# Reading an Interface Residue by Residue: A Minibinder Against a Spirochaete Histidine Kinase

The target is a histidine kinase from a Spirochaetaceae bacterium, and the chain shown may be only one domain of it. Histidine kinases are signalling proteins that bacteria use to sense and respond to their surroundings. None of the binding outcomes reported here was measured; each one, like each structure, is the output of a model.

Target sequence: MTEQRKNEFLSLSLAHAGELAYAEEAAGSYELLGHLNRFFRYVTHQADRVILKDEIRACQAYVSIQQISSPFSLTVDFEPTDETEEALVSRFAVIDVLDEYIESSSGMQPAGLALTLRLRREGPTVQCELYAQGKATPETVRALA

The binder is a minibinder of 63 residues, built from three helices joined by loops.

Starting binder sequence: MPRLSFEALRRAFFVLSGGSSSSEDKKAFKKMLKFLFSRVGDDSEKVKEFFESKFGFDFDDDD

The target's site is made mostly of helices. Much of it is greasy: Phe9, Leu10, Leu14, Leu20, Leu32, Leu33, Leu36, Phe39, Phe40, Val43 and Ile65 offer aliphatic and aromatic surface. Small residues, including Ala17, Ala21, Gly28 and Ser29, leave shallower ground between them. Acidic residues lie around this surface, with Glu24 on one side and Asp96, Asp99 and Glu103 on another.

In the starting model, the binder's first helix lay against target residues such as Phe39, Phe40 and Tyr62. Its second helix covered Leu32 and Leu36, and its third ran along Ser13, Ala17 and Leu20. Each mutant below carried one mutation and was compared with the working design, meaning the best version so far. A mutation was kept only if the mutant was predicted to bind better.

## 1. Phenylalanine 50 to isoleucine

Phe50 sat on the binder's third helix, where its ring lay against the target's Ser13, His16, Ala17 and Leu20. The mutation exchanged that flat aromatic ring for a smaller, branched aliphatic side chain.

Honestly, the phenylalanine 50 to isoleucine mutant looked like a step backward in predicted binding, so Phe50 stayed. Ile50 still met the target's Ala17 and Leu20 but no longer reached Ser13 or His16. The likely reason is size: isoleucine is hydrophobic too, but it covered less of this surface.

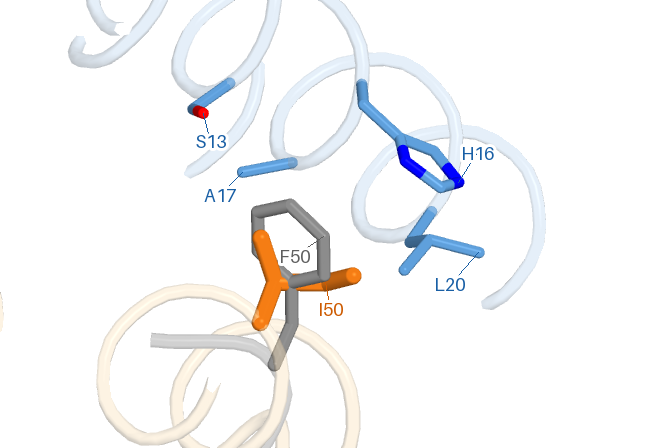
Phenylalanine 50 to isoleucine, with the old side chain in gray, the new one in orange and the target's Ser13, His16, Ala17 and Leu20 in blue. Dashes in these pictures mark polar contacts in a single prediction; the text goes by what most predictions agree on, which may be fewer bonds.

## 2. Glycine 19 to glutamate

Gly19 lay in the loop after the binder's first helix. It had no side chain to offer, but its backbone formed a hydrogen bond with the target's Lys6. The mutation added a long, negatively charged side chain beside that positively charged lysine.

Should glycine 19 be changed to glutamate, the prediction was that recognition of the target would continue unaltered. The working design therefore kept its glycine. In the model, Glu19 made only a marginal contact with Lys6, and the backbone bond was gone. Opposite charges can attract, but here the side chain did not settle into a clear interaction, which may be why the added charge brought no benefit.

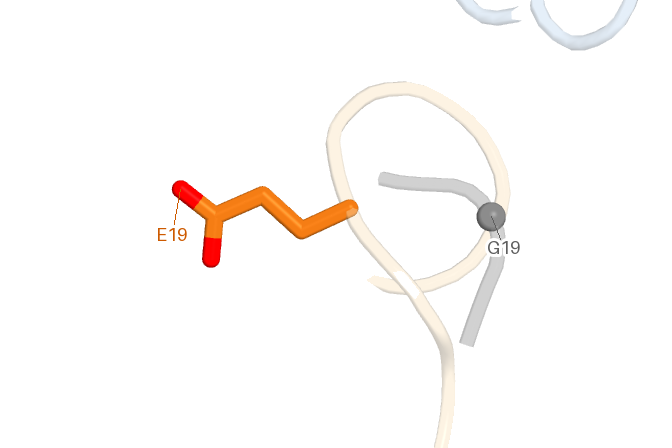
Glycine 19 to glutamate, with the old binder laid onto the new pose and no target residue close enough to be drawn.

## 3. Serine 44 to valine

Ser44 was in the loop leading into the binder's third helix, hydrogen-bonded to the target's Glu24. The mutation removed the hydroxyl group and put a compact hydrophobic side chain in its place.

Introduce serine 44 to valine, and what came out was an improvement in predicted binding. Val44 was carried forward into the working design. The new side chain touched the target's Glu24, Ala26 and Ser29 only lightly, while the backbone of the binder's Val47 gained a hydrogen bond to Glu24. Other changes were less favorable: the binder's Asp43 now sat near Glu24, two negative charges together, and a few neighbouring contacts disappeared. The contacts do not clearly account for the gain.

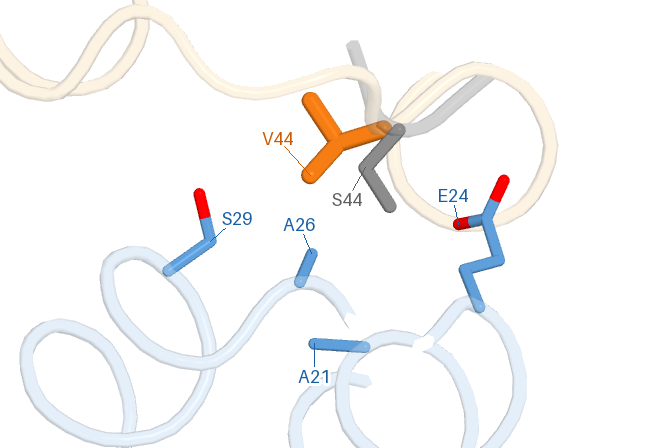
Serine 44 to valine, with the target's Ala21, Glu24, Ala26 and Ser29.

## 4. Arginine 3 to phenylalanine

Arg3, in the loop before the binder's first helix, was busy. It formed salt bridges with the target's Asp99 and Glu103 and hydrogen bonds with Tyr62, Gln66 and the backbone of Asp99. It also lay against Ile102. The mutation swapped this charged side chain for an aromatic one with no polar group.

It seemed that the arginine 3 to phenylalanine mutant would bind the target less strongly than the working design, again as a prediction. Arg3 was retained. Phe3 rested against the target's Gln66, Ile102 and Glu103, but every polar interaction made by the arginine was lost. A plausible reading is that a ring without charge or hydroxyl could not make up for them beside two acidic residues.

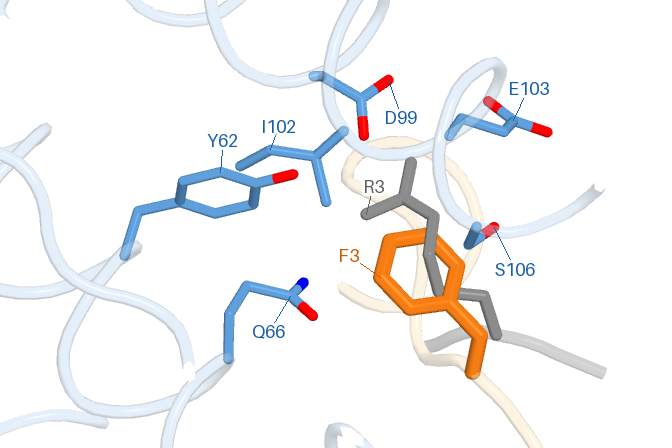
Arginine 3 to phenylalanine, with the target's Tyr62, Gln66, Asp99, Ile102, Glu103 and Ser106.

## 5. Leucine 16 to tryptophan

Leu16, near the end of the binder's first helix, had only a slight contact with the target's Leu10. The mutation replaced it with the largest of the natural side chains.

The mutant passed its check, and its predicted affinity was flagged flat. Leu16 remained in the working design. Trp16 did lie more fully against the target's Leu10, but it reached no other target residue. One improved contact at this spot was probably too little to change the overall prediction.

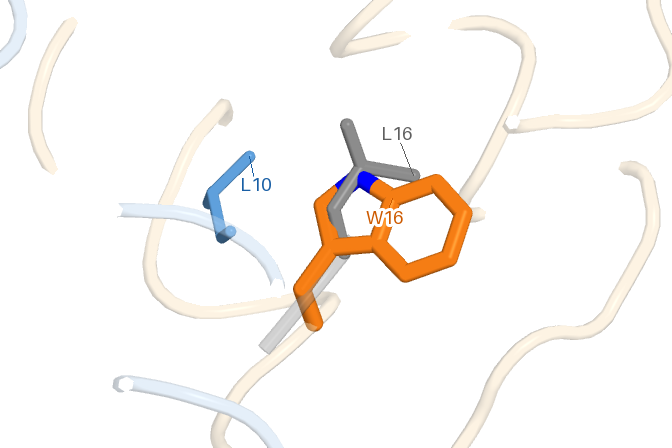
Leucine 16 to tryptophan, with the target's Leu10.

## 6. Phenylalanine 29 to tyrosine

Phe29, on the binder's second helix, also met the target at Leu10, and only lightly. The mutation kept the aromatic ring and added a hydroxyl group.

According to the structural model, phenylalanine 29 to tyrosine decreased predicted binding to the target, and Phe29 was kept. Tyr29 held no lasting contact with the target, although the binder's Ser17 moved into contact with Leu10. The added polarity may have suited this greasy neighbourhood poorly. Because the original contact was so small, though, the interface explains the decline only in part.

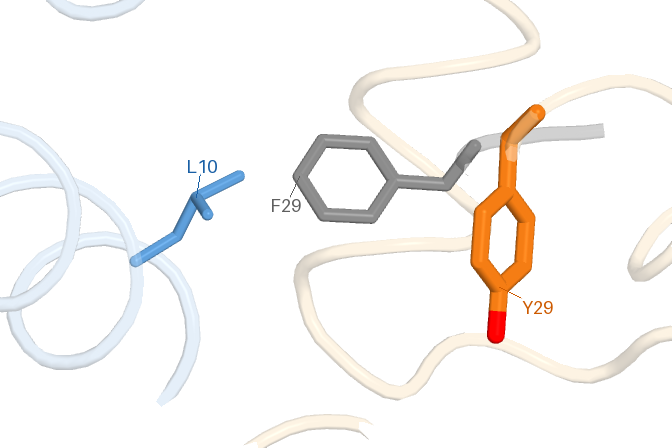
Phenylalanine 29 to tyrosine, with the target's Leu10.

## 7. Phenylalanine 55 to asparagine

Phe55 sat toward the far end of the binder's third helix, against the target's Phe9, Leu10 and Ser13. The mutation replaced a large hydrophobic ring with a short, polar amide.

Honestly, the phenylalanine 55 to asparagine mutant looked like a step backward in predicted binding. The working design did not change. Asn55 kept none of the three target contacts, and one new contact, between the binder's Phe13 and the target's Val43, did not compensate. Asparagine is probably both too small and too polar to replace a ring facing Phe9 and Leu10.

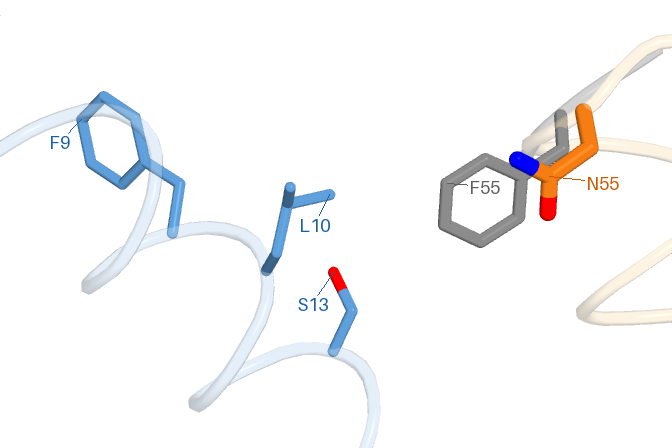
Phenylalanine 55 to asparagine, with the target's Phe9, Leu10 and Ser13.

## 8. Phenylalanine 13 to valine

Phe13, on the binder's first helix, spanned a wide hydrophobic patch made of the target's Leu10, Leu36, Phe39 and Phe40. The mutation kept the hydrophobic character but gave up the ring and much of the bulk.

Should phenylalanine 13 be changed to valine, recognition of the target was predicted to continue unaltered, so Phe13 stayed for the time being. Val13 touched the target's Phe40 and Val43, and the binder's Leu16 gained contact with Leu14. Meanwhile, the binder's Phe51 and Phe55 each lost a contact. These gains and losses may roughly have cancelled.

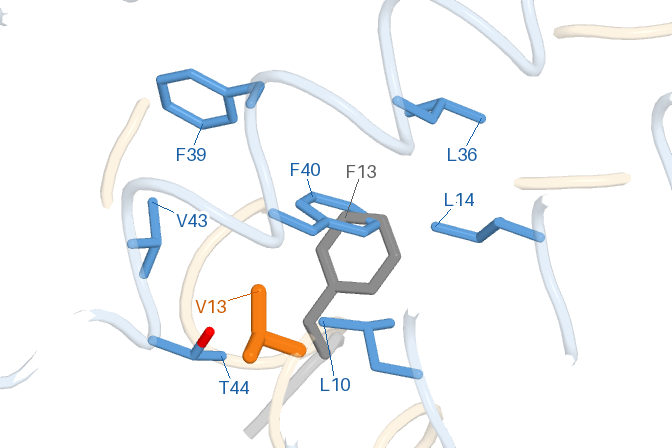
Phenylalanine 13 to valine, with the target's Leu10, Leu14, Leu36, Phe39, Phe40, Val43 and Thr44.

## 9. Phenylalanine 13 to alanine

The starting point was the same Phe13, with the same target neighbours: Leu10, Leu36, Phe39 and Phe40. This mutation went further, cutting the side chain back to a single methyl group.

Introduce phenylalanine 13 to alanine, and the result was an improvement in predicted binding. Ala13 joined Val44 in the working design. Ala13 itself touched only the target's Phe40, but the binder's Leu9 and Ala12 now reached Phe40 as well, and Arg10 met Phe92. Some contacts from the binder's Phe51 and Phe55 were lost. Perhaps the smaller residue let its neighbours approach more closely, an effect that valine, still bulkier than alanine, did not produce.

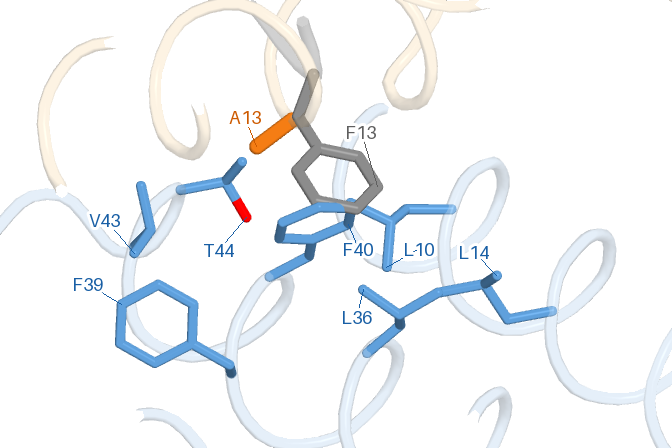
Phenylalanine 13 to alanine, with the target's Leu10, Leu14, Leu36, Phe39, Phe40, Val43 and Thr44.

## 10. Leucine 4 to isoleucine

Leu4 was in the binder's first loop. Its backbone was hydrogen-bonded to the target's Gln66, and its side chain lay against Ser69. The mutation only moved the branch point of an aliphatic side chain of the same size.

It seemed that the leucine 4 to isoleucine mutant would bind about as strongly as the working design, which kept Leu4. Ile4 preserved both the backbone bond to Gln66 and the contact with Ser69. With size and polarity nearly unchanged, a flat prediction is easy to accept.

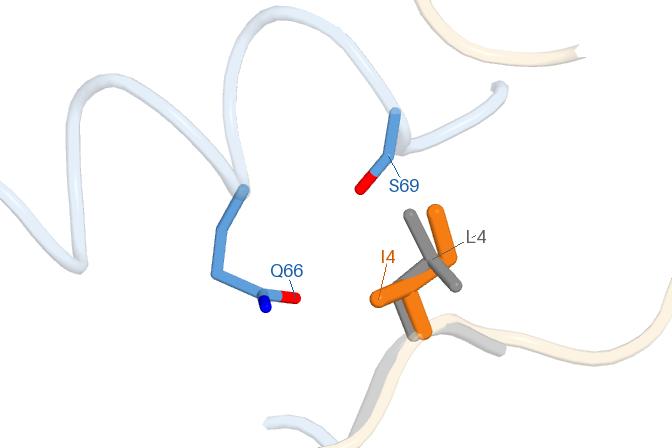
Leucine 4 to isoleucine, with the target's Gln66 and Ser69.

## 11. Valine 40 to threonine

Val40, at the end of the binder's second helix, rested on the target's Gly28, Leu32 and Ile68. Threonine is similar in shape and size but carries a hydroxyl group.

The mutant passed its check, with predicted affinity again flagged flat, and Val40 remained. Thr40 held on to the target's Gly28 and Leu32 and formed a hydrogen bond with Ser29, but it lost contact with Ile68. The new polar interaction may have offset the lost hydrophobic one.

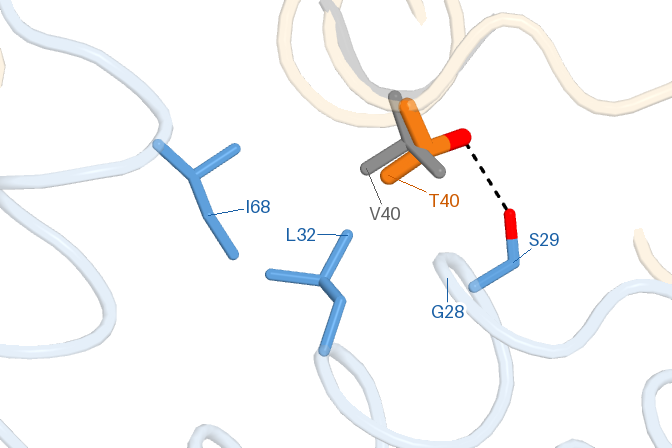
Valine 40 to threonine, with the target's Gly28, Ser29, Leu32 and Ile68.

## 12. Leucine 9 to arginine

Leu9, on the binder's first helix, was surrounded by the target's Phe39, Phe40, Tyr62 and Ile65. The mutation placed a long, positively charged side chain at the heart of this mostly hydrophobic group.

According to the structural model, leucine 9 to arginine decreased predicted binding to the target, and by a large margin. Leu9 was kept. Arg9 turned to other partners, forming a salt bridge with the target's Asp96 and lying against Phe92. All four original contacts were gone, as were several hydrogen bonds made by the binder's Arg3 and Leu4. The probable lesson is that one new salt bridge did not pay for an abandoned hydrophobic patch.

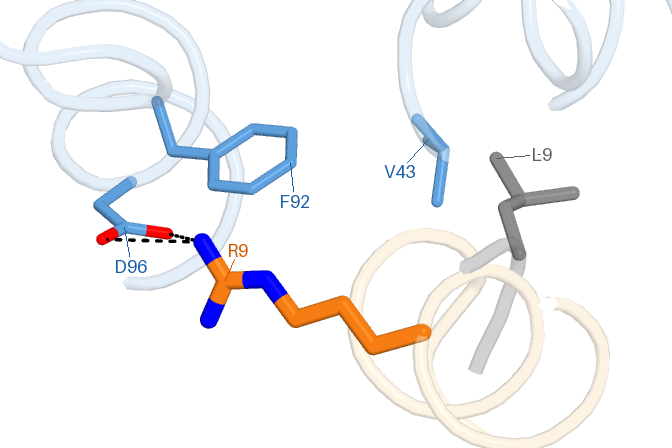
Leucine 9 to arginine, with the old binder laid onto the new pose and the target's Val43, Phe92 and Asp96.

## 13. Leucine 4 to methionine

Leu4 still had its two interactions, a backbone hydrogen bond to the target's Gln66 and side-chain contact with Ser69. Methionine is also hydrophobic, but longer and unbranched.

Honestly, the leucine 4 to methionine mutant looked like a wash in predicted binding, and the working design stood. Met4 reproduced both interactions. The backbone bond does not depend directly on side-chain identity, which may help explain why this position accepted the change.

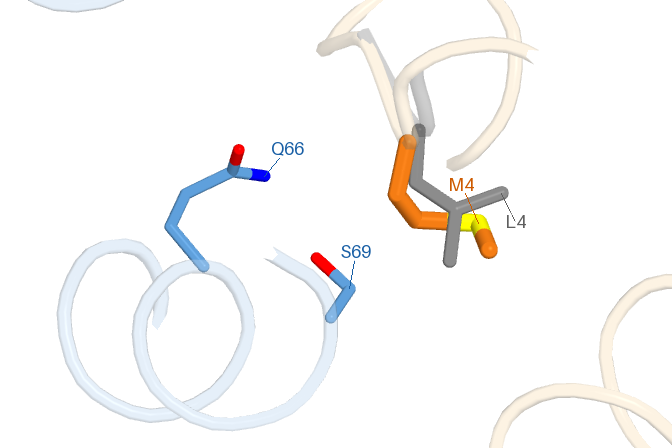
Leucine 4 to methionine, with the target's Gln66 and Ser69.

## 14. Valine 47 to leucine

Val47, on the binder's third helix, nestled against the target's Leu20 and Ala21, while its backbone was hydrogen-bonded to Glu24. The mutation lengthened the side chain by one carbon and kept it hydrophobic.

Should valine 47 be changed to leucine, recognition of the target was predicted to deteriorate. Val47 stayed. Leu47 shifted to the target's Ala17 and Leu33, and the backbone bond to Glu24 disappeared. The binder's Phe37 also lost its contacts with Ser29 and Leu33. The extra length probably fitted poorly in this close-set region.

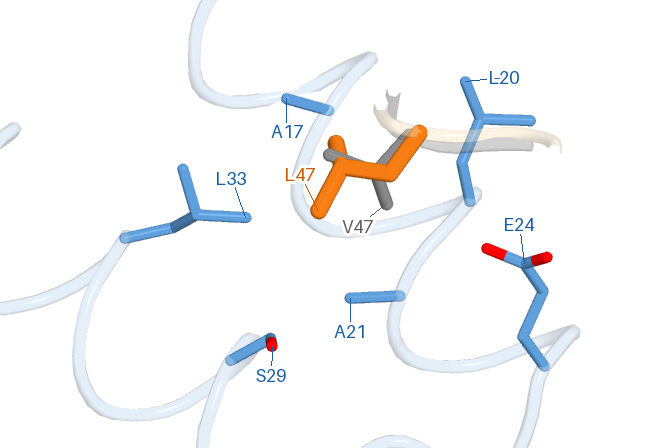
Valine 47 to leucine, with the target's Ala17, Leu20, Ala21, Glu24, Ser29 and Leu33.

## 15. Arginine 3 to tyrosine

Arg3 still made its salt bridges with the target's Asp99 and Glu103, along with hydrogen bonds to Gln66 and the backbone of Asp99. Tyrosine has no positive charge, but it combines an aromatic ring with a hydroxyl group.

Introduce arginine 3 to tyrosine, and what resulted was no shift in predicted binding. The working design kept Arg3. Tyr3 formed hydrogen bonds with the target's Tyr62 and Asp99 and lay against Gln66, Ile102 and Glu103. Its hydroxyl, which phenylalanine lacks, may have made up for much of what the lost charge had provided.

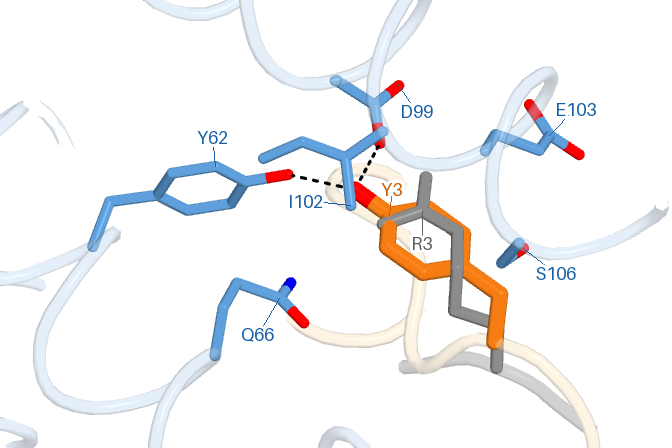
Arginine 3 to tyrosine, with the target's Tyr62, Gln66, Asp99, Ile102, Glu103 and Ser106.

## 16. Arginine 39 to glutamate

Arg39, on the binder's second helix, used its side chain to hydrogen-bond with the backbone of the target's Ile68 and Ser70, and it also lay against Ile68. The mutation reversed its charge and shortened it.

It seemed that the arginine 39 to glutamate mutant would bind about as strongly as the working design, so Arg39 was left in place. Glu39 kept only a faint contact with the target's Ile68, and both hydrogen bonds were lost. The flat prediction suggests that those bonds contributed little overall, though the contacts alone do not show why.

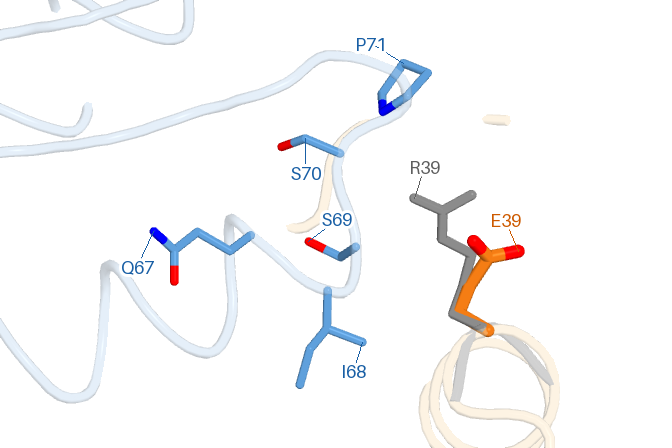
Arginine 39 to glutamate, with the target's Gln67, Ile68, Ser69, Ser70 and Pro71.

## 17. Leucine 36 to glutamate

Leu36, also on the binder's second helix, lay against the target's Leu32, Leu36 and Ser69. The mutation put a negative charge where an aliphatic side chain had been.

The mutant passed its check, but its predicted affinity was flagged down, and Leu36 was retained. Glu36 kept only the target's Leu32. Nearby, the binder's Leu4 lost Ser69 and its Phe37 lost Leu33. A charged group was probably a poor match for the two target leucines.

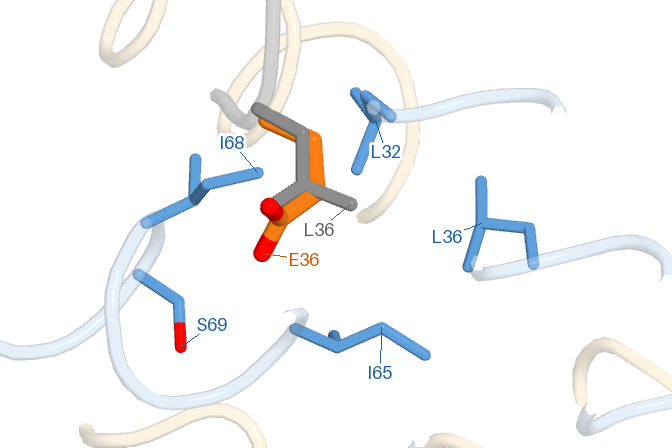
Leucine 36 to glutamate, with the target's Leu32, Leu36, Ile65, Ile68 and Ser69.

## The final design

The best design overall was the working design with two mutations, serine 44 to valine and phenylalanine 13 to alanine. It was predicted to bind better than the starting binder.

Final binder sequence: MPRLSFEALRRAAFVLSGGSSSSEDKKAFKKMLKFLFSRVGDDVEKVKEFFESKFGFDFDDDD

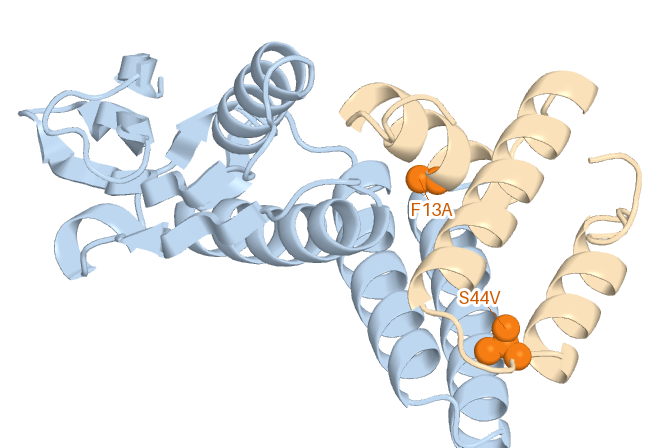
The whole final complex, with the target in pale blue, the binder in pale orange and the side chains that differ from the start as orange spheres.

## What this target wants from a binder

The predictions favor a hydrophobic core with well-judged sizes. Binder position 9 stood out: it needs an aliphatic side chain such as leucine among the target's Phe39, Phe40, Tyr62 and Ile65, and arginine there was by far the costliest mutation. Position 36 likewise favored leucine over glutamate beside the target's Leu32 and Leu36.

On the third helix, large aromatic side chains were preferred at positions 50 and 55, where isoleucine and asparagine respectively fell short. Phenylalanine also did better than tyrosine at position 29, although its contact was slight.

Bigger was not always better. Position 47 favored valine over leucine near the target's Leu20 and Ala21. At position 13, alanine was predicted to beat phenylalanine, while valine merely matched it, so hydrophobic contact at one residue can matter less than how its neighbours settle. Valine was also preferred to serine at position 44, for reasons the contacts leave open.

Near the target's Asp99 and Glu103, position 3 calls for a side chain with polar reach. Arginine and tyrosine were predicted to be equivalent, while phenylalanine was worse. Other positions were forgiving: 4 accepted leucine, isoleucine or methionine; 16, leucine or tryptophan; 19, glycine or glutamate; 39, arginine or glutamate; and 40, valine or threonine.

For a new binder, the predictions favor protecting the greasy contacts first, keeping charge out of them, and placing polar groups at the acidic edge. They also advise against judging a mutation by its count of new interactions, since a fresh salt bridge can come at the expense of the core.